The starting design is an antibody Fv modelled against a DUF1456 family protein from Cronobacter. Its heavy chain (HC) sits at the start of a target helix, while its light chain (LC) spreads across a second helix and a short strand.

Target: MDNAQLTVNLKLIASALKLTRHDLVEIVREGGMEISSTHADKWLRAKGATKIATGNSADYGAHINRTETIKDDEFRALCIGLKPWLDKLSAEK

Starting design: VH: EVQLVQSGAEVKKPGASVKVSCKASGYTFTLYAIHWVRQAPGQGLEWIGGIYPRIGKTFYRRKFQGRVTMTADTSTSTVYMELSSLRSEDTAVYYCARLDLSEEPRAYWGQGTLVTVSS VL: DVQVTQSPSSLSASVGDRVTITCRSSESIDEDDGDIYLSWYLHKPGKAPQLLIYEEFDRASGVPDRFSGSGSGTDFTLTISSLQPEDFATYYCQQEDNYFVTFGQGTKVEIK

Numbering runs sequentially along each chain, and residues without an HC or LC label are the target's. HC Tyr52 lies against His22 and Asp23, with LC Tyr99 also touching His22. Salt bridges link HC Arg54 to Asp23, HC Lys57 to Glu26, and both HC Asp100 and LC Glu96 to Arg21. Other acidic LC residues meet Lys42, Arg45, Lys51 and Arg66.

Nothing here is measured: the structures are computed, and each outcome reflects a prediction model's score for the interface.

## Step 1: Two positive charges

What happens with arginine in place of HC Tyr52 and lysine in place of LC Tyr99? Both tyrosines touch His22; the first hydrogen-bonds to Thr20 and Asp23, the second to Glu26.

Prediction: Binding is weaker than in the starting design. The variant cannot be placed confidently. Despite the acidic residues nearby, flexible positive side chains may be poor substitutes for rings.

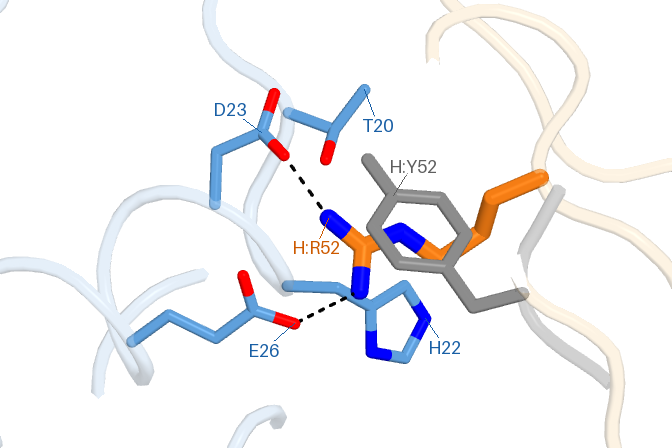
Arginine (orange) in place of HC Tyr52 (gray), with target Thr20, His22, Asp23 and Glu26 in blue. Each close-up shows one of several predicted models, with close polar atoms joined by dashes; some don't hold up in repeat predictions, and the text doesn't count them.

## Step 2: Acids on both chains

How about aspartate in place of HC Tyr52, the partner of Thr20, His22 and Asp23, plus glutamate in place of LC Asp33, which grazes Ser36 and Lys42?

Prediction: The pair scores as inferior to the start. No reliable pose emerges, though the new aspartate could both sacrifice packing and repel Asp23.

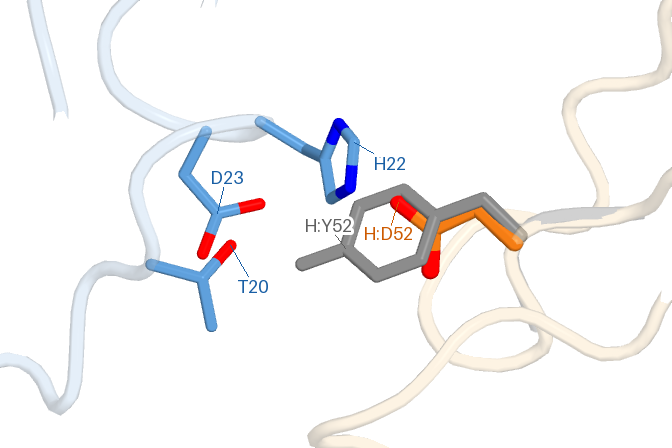
Aspartate in place of HC Tyr52, overlaid on the earlier pose near Thr20, His22 and Asp23.

## Step 3: Two light-chain aspartates

What comes of arginine in place of LC Asp33 and tyrosine in place of LC Asp58? The former aspartate brushes Ser36 and Lys42; the latter forms salt bridges with Lys51 and Arg66.

Prediction: Binding is stronger, and both mutations carry forward in the current lead. LC Tyr58 rests against Lys51, Ile52 and Ala53, while LC Arg33 has no steady partner. LC Glu55 now pairs with Lys51 and LC Arg59 reaches Thr54, although LC Glu56 releases Lys51 and HC Asp100 loses its hydrogen bond to His22. Broader packing along the strand may help, but neither mutation is tested alone.

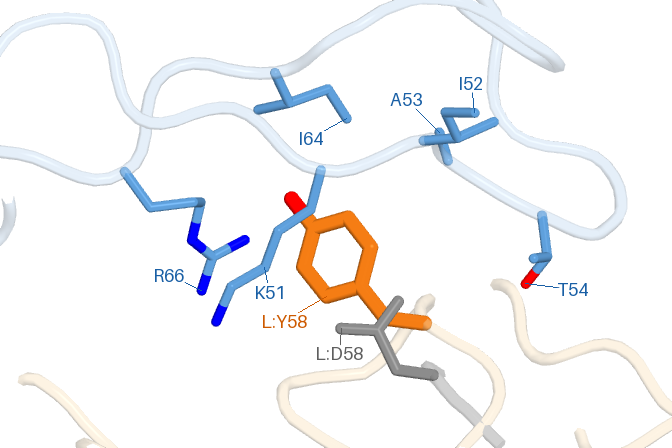
Tyrosine in place of LC Asp58, beside Lys51, Ile52, Ala53 and Arg66.

## Step 4: Aspartate in two loops

What if the current lead takes aspartate in place of both LC Tyr58 and LC Asn98? The tyrosine covers Lys51 through Ala53; the asparagine touches Ser36 and hydrogen-bonds to the Ser37 backbone.

Prediction: Binding weakens. LC Asp98 keeps the backbone bond and LC Asp58 regains its salt bridges, but LC Arg59 leaves Thr54. Here the bridges may not repay the lost packing.

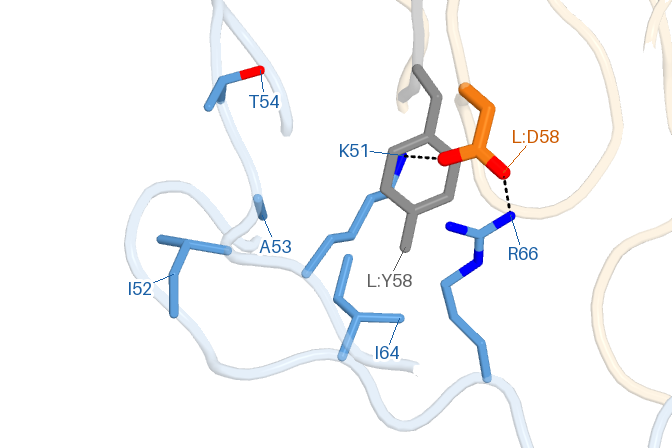
Aspartate in place of LC Tyr58, near Lys51, Thr54 and Arg66.

## Step 5: Along the second helix

How does the design fare with tyrosine in place of LC Asp35 and threonine in place of LC Tyr37? The aspartate pairs with Lys42 and bonds through its backbone to Thr38. LC Tyr37 lies against Thr38 and Asp41, hydrogen-bonding to Asp41 and Arg45.

Prediction: It is inferior by the score. LC Tyr35 only skims Ser36, and LC Thr37 retains just the Thr38 contact. The lost polar bonds seem to outweigh gains elsewhere, including a salt bridge from LC Arg33 to Glu74.

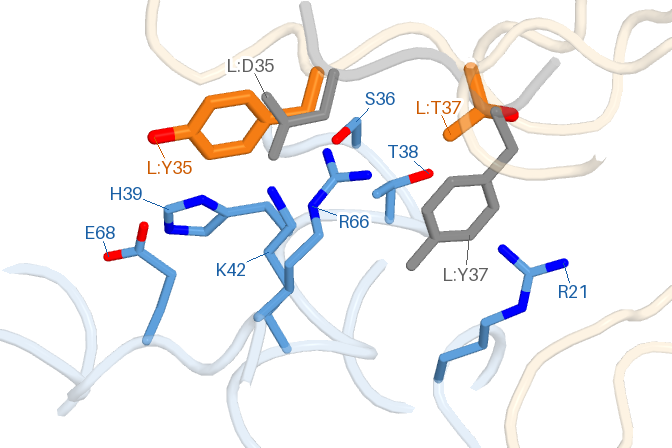
Tyrosine in place of LC Asp35 and threonine in place of LC Tyr37, near Ser36, Thr38 and Lys42.

## Step 6: Threonine and proline

What follows from threonine in place of LC Arg33, which lacks a steady contact, and proline in place of LC Tyr99? That ring meets His22 and Val25 and hydrogen-bonds to Glu26 and the His22 backbone.

Prediction: Binding is far weaker, with no dependable pose. Proline removes the aromatic ring and constrains the backbone, which could distort this loop.

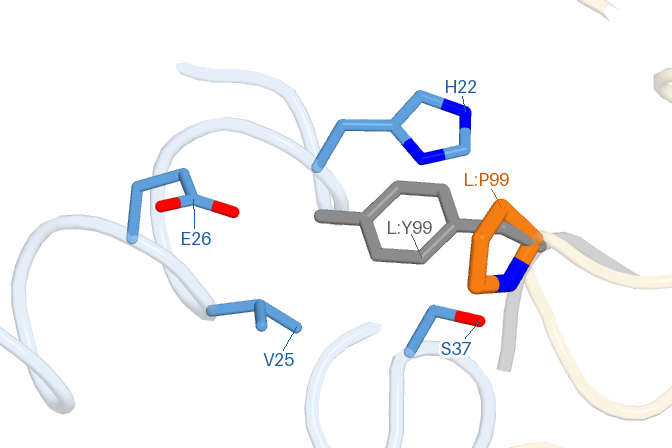
Proline in place of LC Tyr99, overlaid on the earlier pose near His22, Val25 and Glu26.

## Step 7: A hydroxyl added, a hydroxyl removed

What about threonine in place of HC Leu31, which touches Thr20, and phenylalanine in place of LC Tyr99, which hydrogen-bonds to His22 and Glu26?

Prediction: The variant is inferior to the current lead. HC Thr31 still touches Thr20, but LC Phe99 keeps only its packing against His22, and LC contacts with Ala53 and Thr54 disappear. The missing tyrosine hydroxyl is a plausible cause.

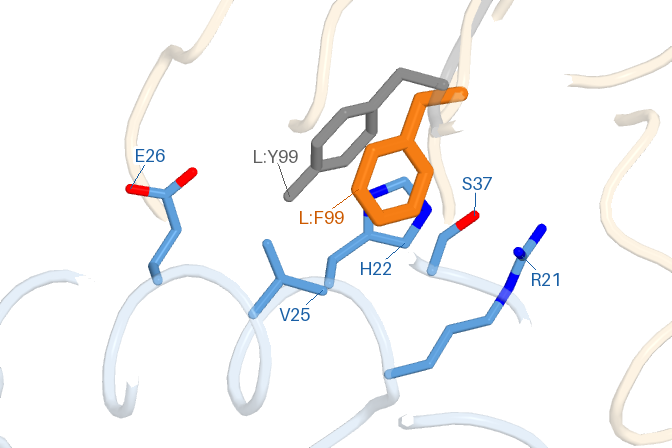
Phenylalanine in place of LC Tyr99, with His22, Val25 and Glu26.

## Step 8: The second heavy-chain loop

What is the effect of histidine in place of HC Tyr52 and threonine in place of HC Ile55? The tyrosine engages Thr20, His22 and Asp23, and the isoleucine leans on Glu26.

Prediction: Binding is much weaker, and the pose is uncertain. Histidine's shorter reach may prevent it from reproducing tyrosine's hydrogen bonds, while threonine offers less nonpolar surface than isoleucine.

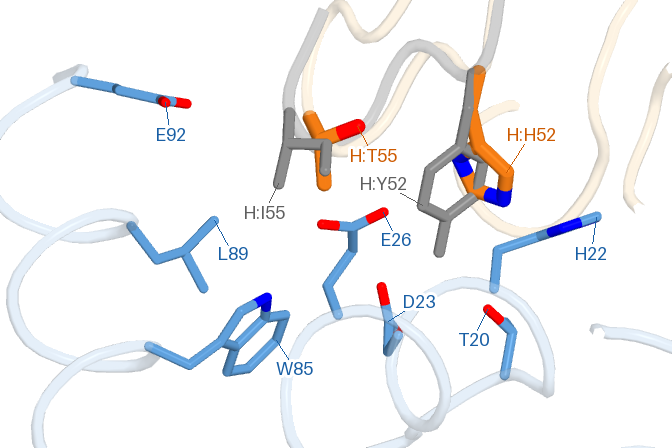
Histidine in place of HC Tyr52 and threonine in place of HC Ile55, overlaid on the earlier pose near Thr20, Asp23 and Glu26.

## Step 9: Arginine and glutamine

How does arginine in place of HC Tyr52 combine with glutamine in place of LC Tyr58? These rings cover His22 and Asp23, and Lys51 through Ala53, respectively.

Prediction: The combination is far inferior by the score. There is no trustworthy pose to inspect, but the result fits a preference for tyrosine at HC position 52.

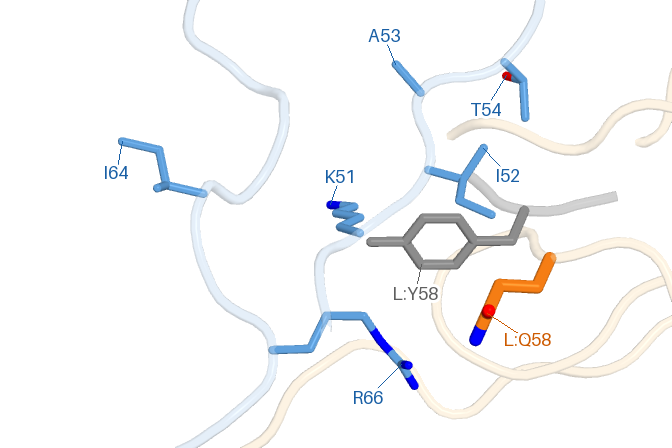
Glutamine in place of LC Tyr58, beside Lys51, Ile52 and Ala53.

## Step 10: Moving a negative charge

What results from glutamate in place of LC Tyr58, which lies along the strand, and leucine in place of LC Glu96, which pairs with Arg21?

Prediction: Binding weakens sharply, and no convincing placement is found. Leucine cannot form the Arg21 salt bridge, a possible cause that is inseparable here from removing the ring.

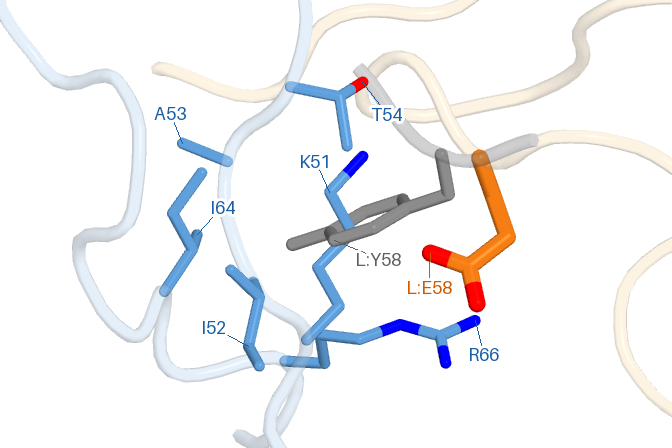
Glutamate in place of LC Tyr58, near Lys51, Ala53 and Arg66.

## Step 11: Two light-chain aromatics

What happens with aspartate in place of LC Tyr58 and tyrosine in place of LC Phe100? The first ring covers Lys51 through Ala53; the second has no consistent target contact.

Prediction: Binding is far weaker. LC Asp58 bridges to Lys51 and Arg66, LC Glu55 loses Lys51, and LC Arg59 loses Thr54. LC Tyr100 finds no steady partner. These contacts do not explain so large a drop.

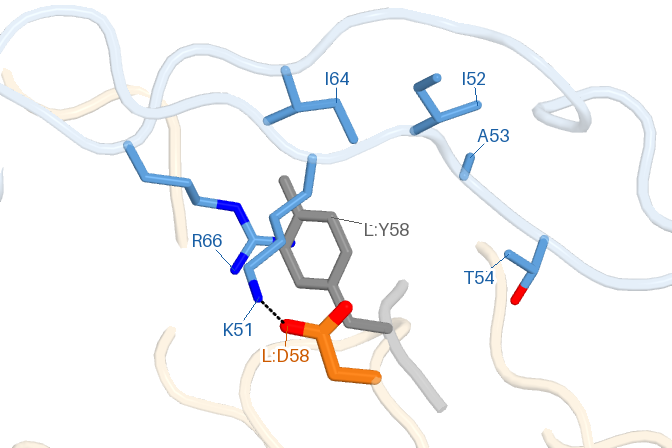
Aspartate in place of LC Tyr58, with Lys51, Thr54 and Arg66.

## Step 12: One side chain longer, one shorter

What about leucine in place of HC Ala33, which scarcely reaches His22, and aspartate in place of LC Glu31, which has no regular partner on the target?

Prediction: This variant is superior by the score and becomes the current lead, with both mutations kept. HC Leu33 packs against His22, while LC Asp31 makes no steady contact. Filling space beside the histidine is the likelier explanation, though the pairing leaves that unproven.

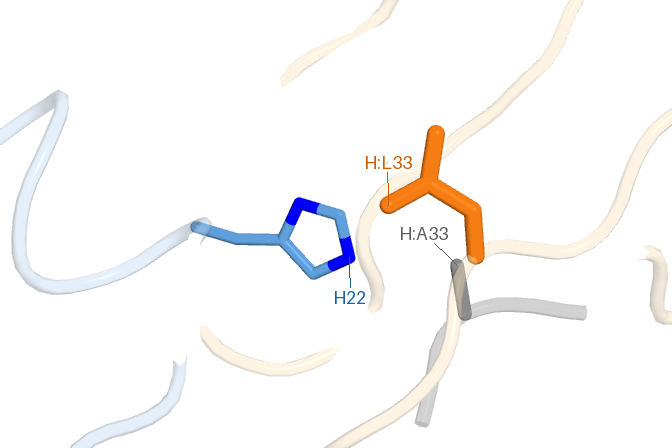
Leucine in place of HC Ala33, next to His22.

## Step 13: Serine and aspartate

How does this lead respond to serine in place of LC Arg33, now grazing Lys42, and aspartate in place of LC Tyr58, still on the strand?

Prediction: Binding is about the same, so the current lead stays. LC Asp58 has no steady contact, LC Ser33 brushes His39, Lys42 and Glu68, and HC Asp100 gains packing against His22. The ring appears dispensable in this combination.

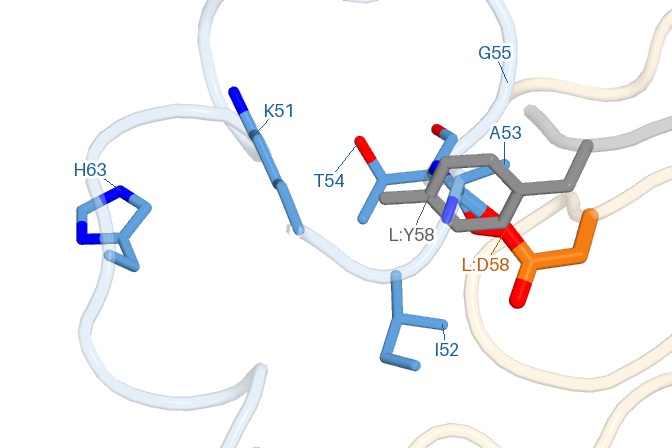
Aspartate in place of LC Tyr58, near Lys51, Ile52 and Ala53.

## Step 14: Two light-chain tyrosines

What if aspartate in place of LC Tyr58, on the strand, comes with phenylalanine in place of LC Tyr99? The latter tyrosine now touches His22 and Ser37 and hydrogen-bonds to His22.

Prediction: Binding is much weaker. The pose shifts: LC Asp58 pairs with Lys51 and Arg66, LC Phe99 meets His22 and Val25 without hydrogen bonding, and LC Asp35 and LC Tyr37 lose bonds to Thr38 and Arg45. Alongside steps 7 and 13, this suggests that the LC Tyr99 hydroxyl matters.

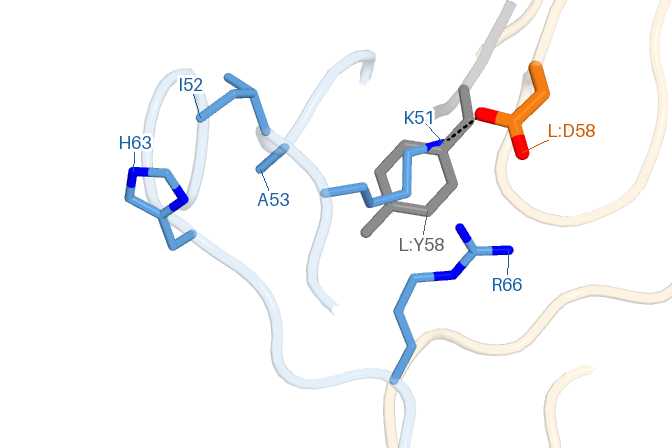
Aspartate in place of LC Tyr58, with Lys51, His63 and Arg66.

## Step 15: Threonine at the strand

What comes of threonine in place of LC Tyr58, which covers Lys51 through Ala53, and aspartate in place of LC Asn98, which contacts Ser36 and Ser37?

Prediction: The score is comparable, and neither mutation is kept. LC Thr58 only grazes Lys51, while LC Asp98 preserves both serine contacts. Why the reduced strand packing costs so little is unclear.

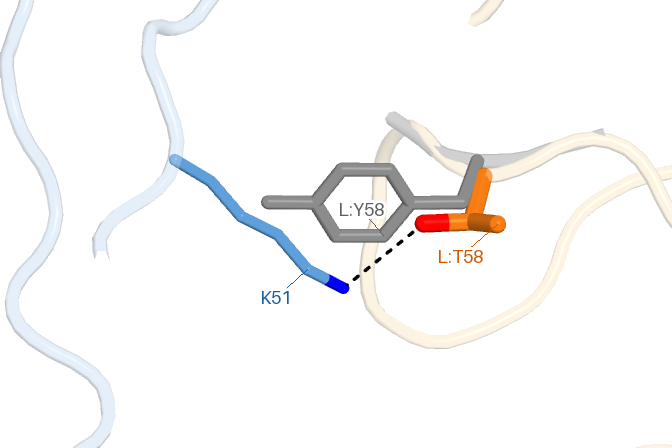
Threonine in place of LC Tyr58 near Lys51, with the earlier binder overlaid on the new pose.

## Step 16: Relocating a ring

How does tryptophan in place of HC Leu33 work with threonine in place of HC Tyr52? Both existing residues press against His22, and the tyrosine also bonds to Thr20 and Asp23.

Prediction: The result is far inferior, with no reliable pose. Tryptophan may crowd His22, and threonine is probably too short to stand in for tyrosine.

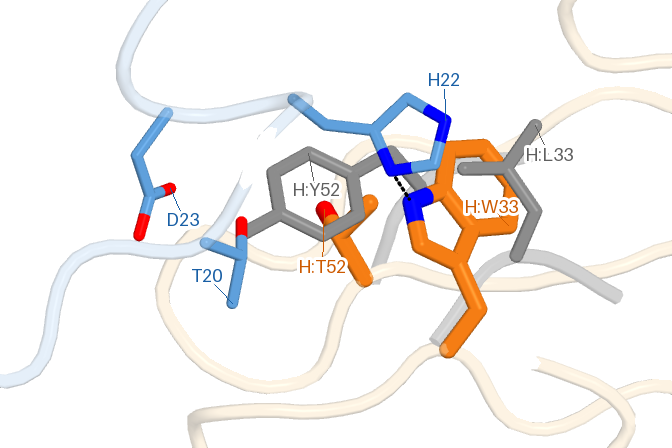
Tryptophan in place of HC Leu33 and threonine in place of HC Tyr52, near Thr20, His22 and Asp23.

## Step 17: A charge reversal

What follows from aspartate in place of LC Arg33, which skims Lys42, and threonine in place of LC Tyr58, which lies along the strand?

Prediction: Binding is essentially unchanged, and the current lead stands. LC Asp33 hydrogen-bonds to His39 and, like LC Asp31, pairs with Lys42, but it sits near the negative Glu68. LC Thr58 hardly reaches Lys51, and LC Asp35 releases Ser36 and Thr38. Gains and losses may cancel.

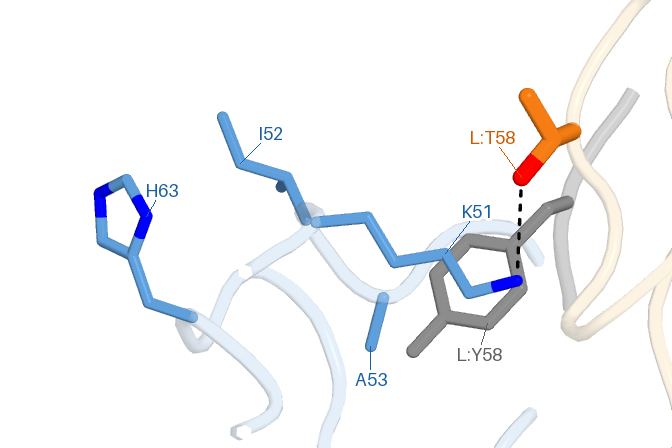
Threonine in place of LC Tyr58, beside Lys51, Ile52 and Ala53.

## What this target wants

The best design comes from step 12. It carries leucine in place of HC Ala33, aspartate in place of LC Glu31, arginine in place of LC Asp33 and tyrosine in place of LC Asp58. Its predicted binding is far stronger than the start's, and its interface is modelled with moderate confidence.

Final design: VH: EVQLVQSGAEVKKPGASVKVSCKASGYTFTLYLIHWVRQAPGQGLEWIGGIYPRIGKTFYRRKFQGRVTMTADTSTSTVYMELSSLRSEDTAVYYCARLDLSEEPRAYWGQGTLVTVSS VL: DVQVTQSPSSLSASVGDRVTITCRSSESIDDDRGDIYLSWYLHKPGKAPQLLIYEEFYRASGVPDRFSGSGSGTDFTLTISSLQPEDFATYYCQQEDNYFVTFGQGTKVEIK

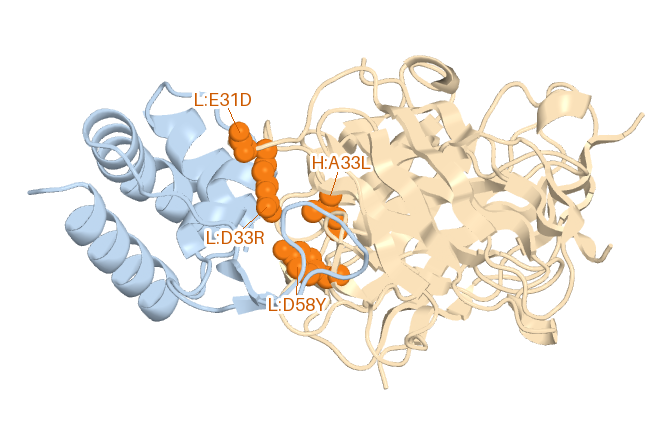
The final complex, with the target pale blue, the binder pale orange and side chains that differ from the start as orange spheres.

Every step pairs two mutations, so preferences at single positions are inferences. The predictions most clearly favor surrounding His22 with hydrogen-bonding tyrosines at HC 52 and LC 99, probably helped by a medium-sized nonpolar side chain at HC 33. They also favor keeping acidic partners for Arg21, notably LC Glu96, and the polar contacts of LC Asp35 and LC Tyr37 along the second helix.

At LC 58, no variant lacking the strand-packing tyrosine beats a lead that has it, although some with aspartate or threonine draw level. LC 33 appears tolerant of either charge, and LC 98 holds the Ser37 backbone with asparagine or aspartate.

The predictions argue against replacing HC Tyr52, even with a charge that complements Asp23, and against removing the ring or hydroxyl of LC Tyr99. Around His22, they favor close packing and well-placed hydrogen bonds over added charge.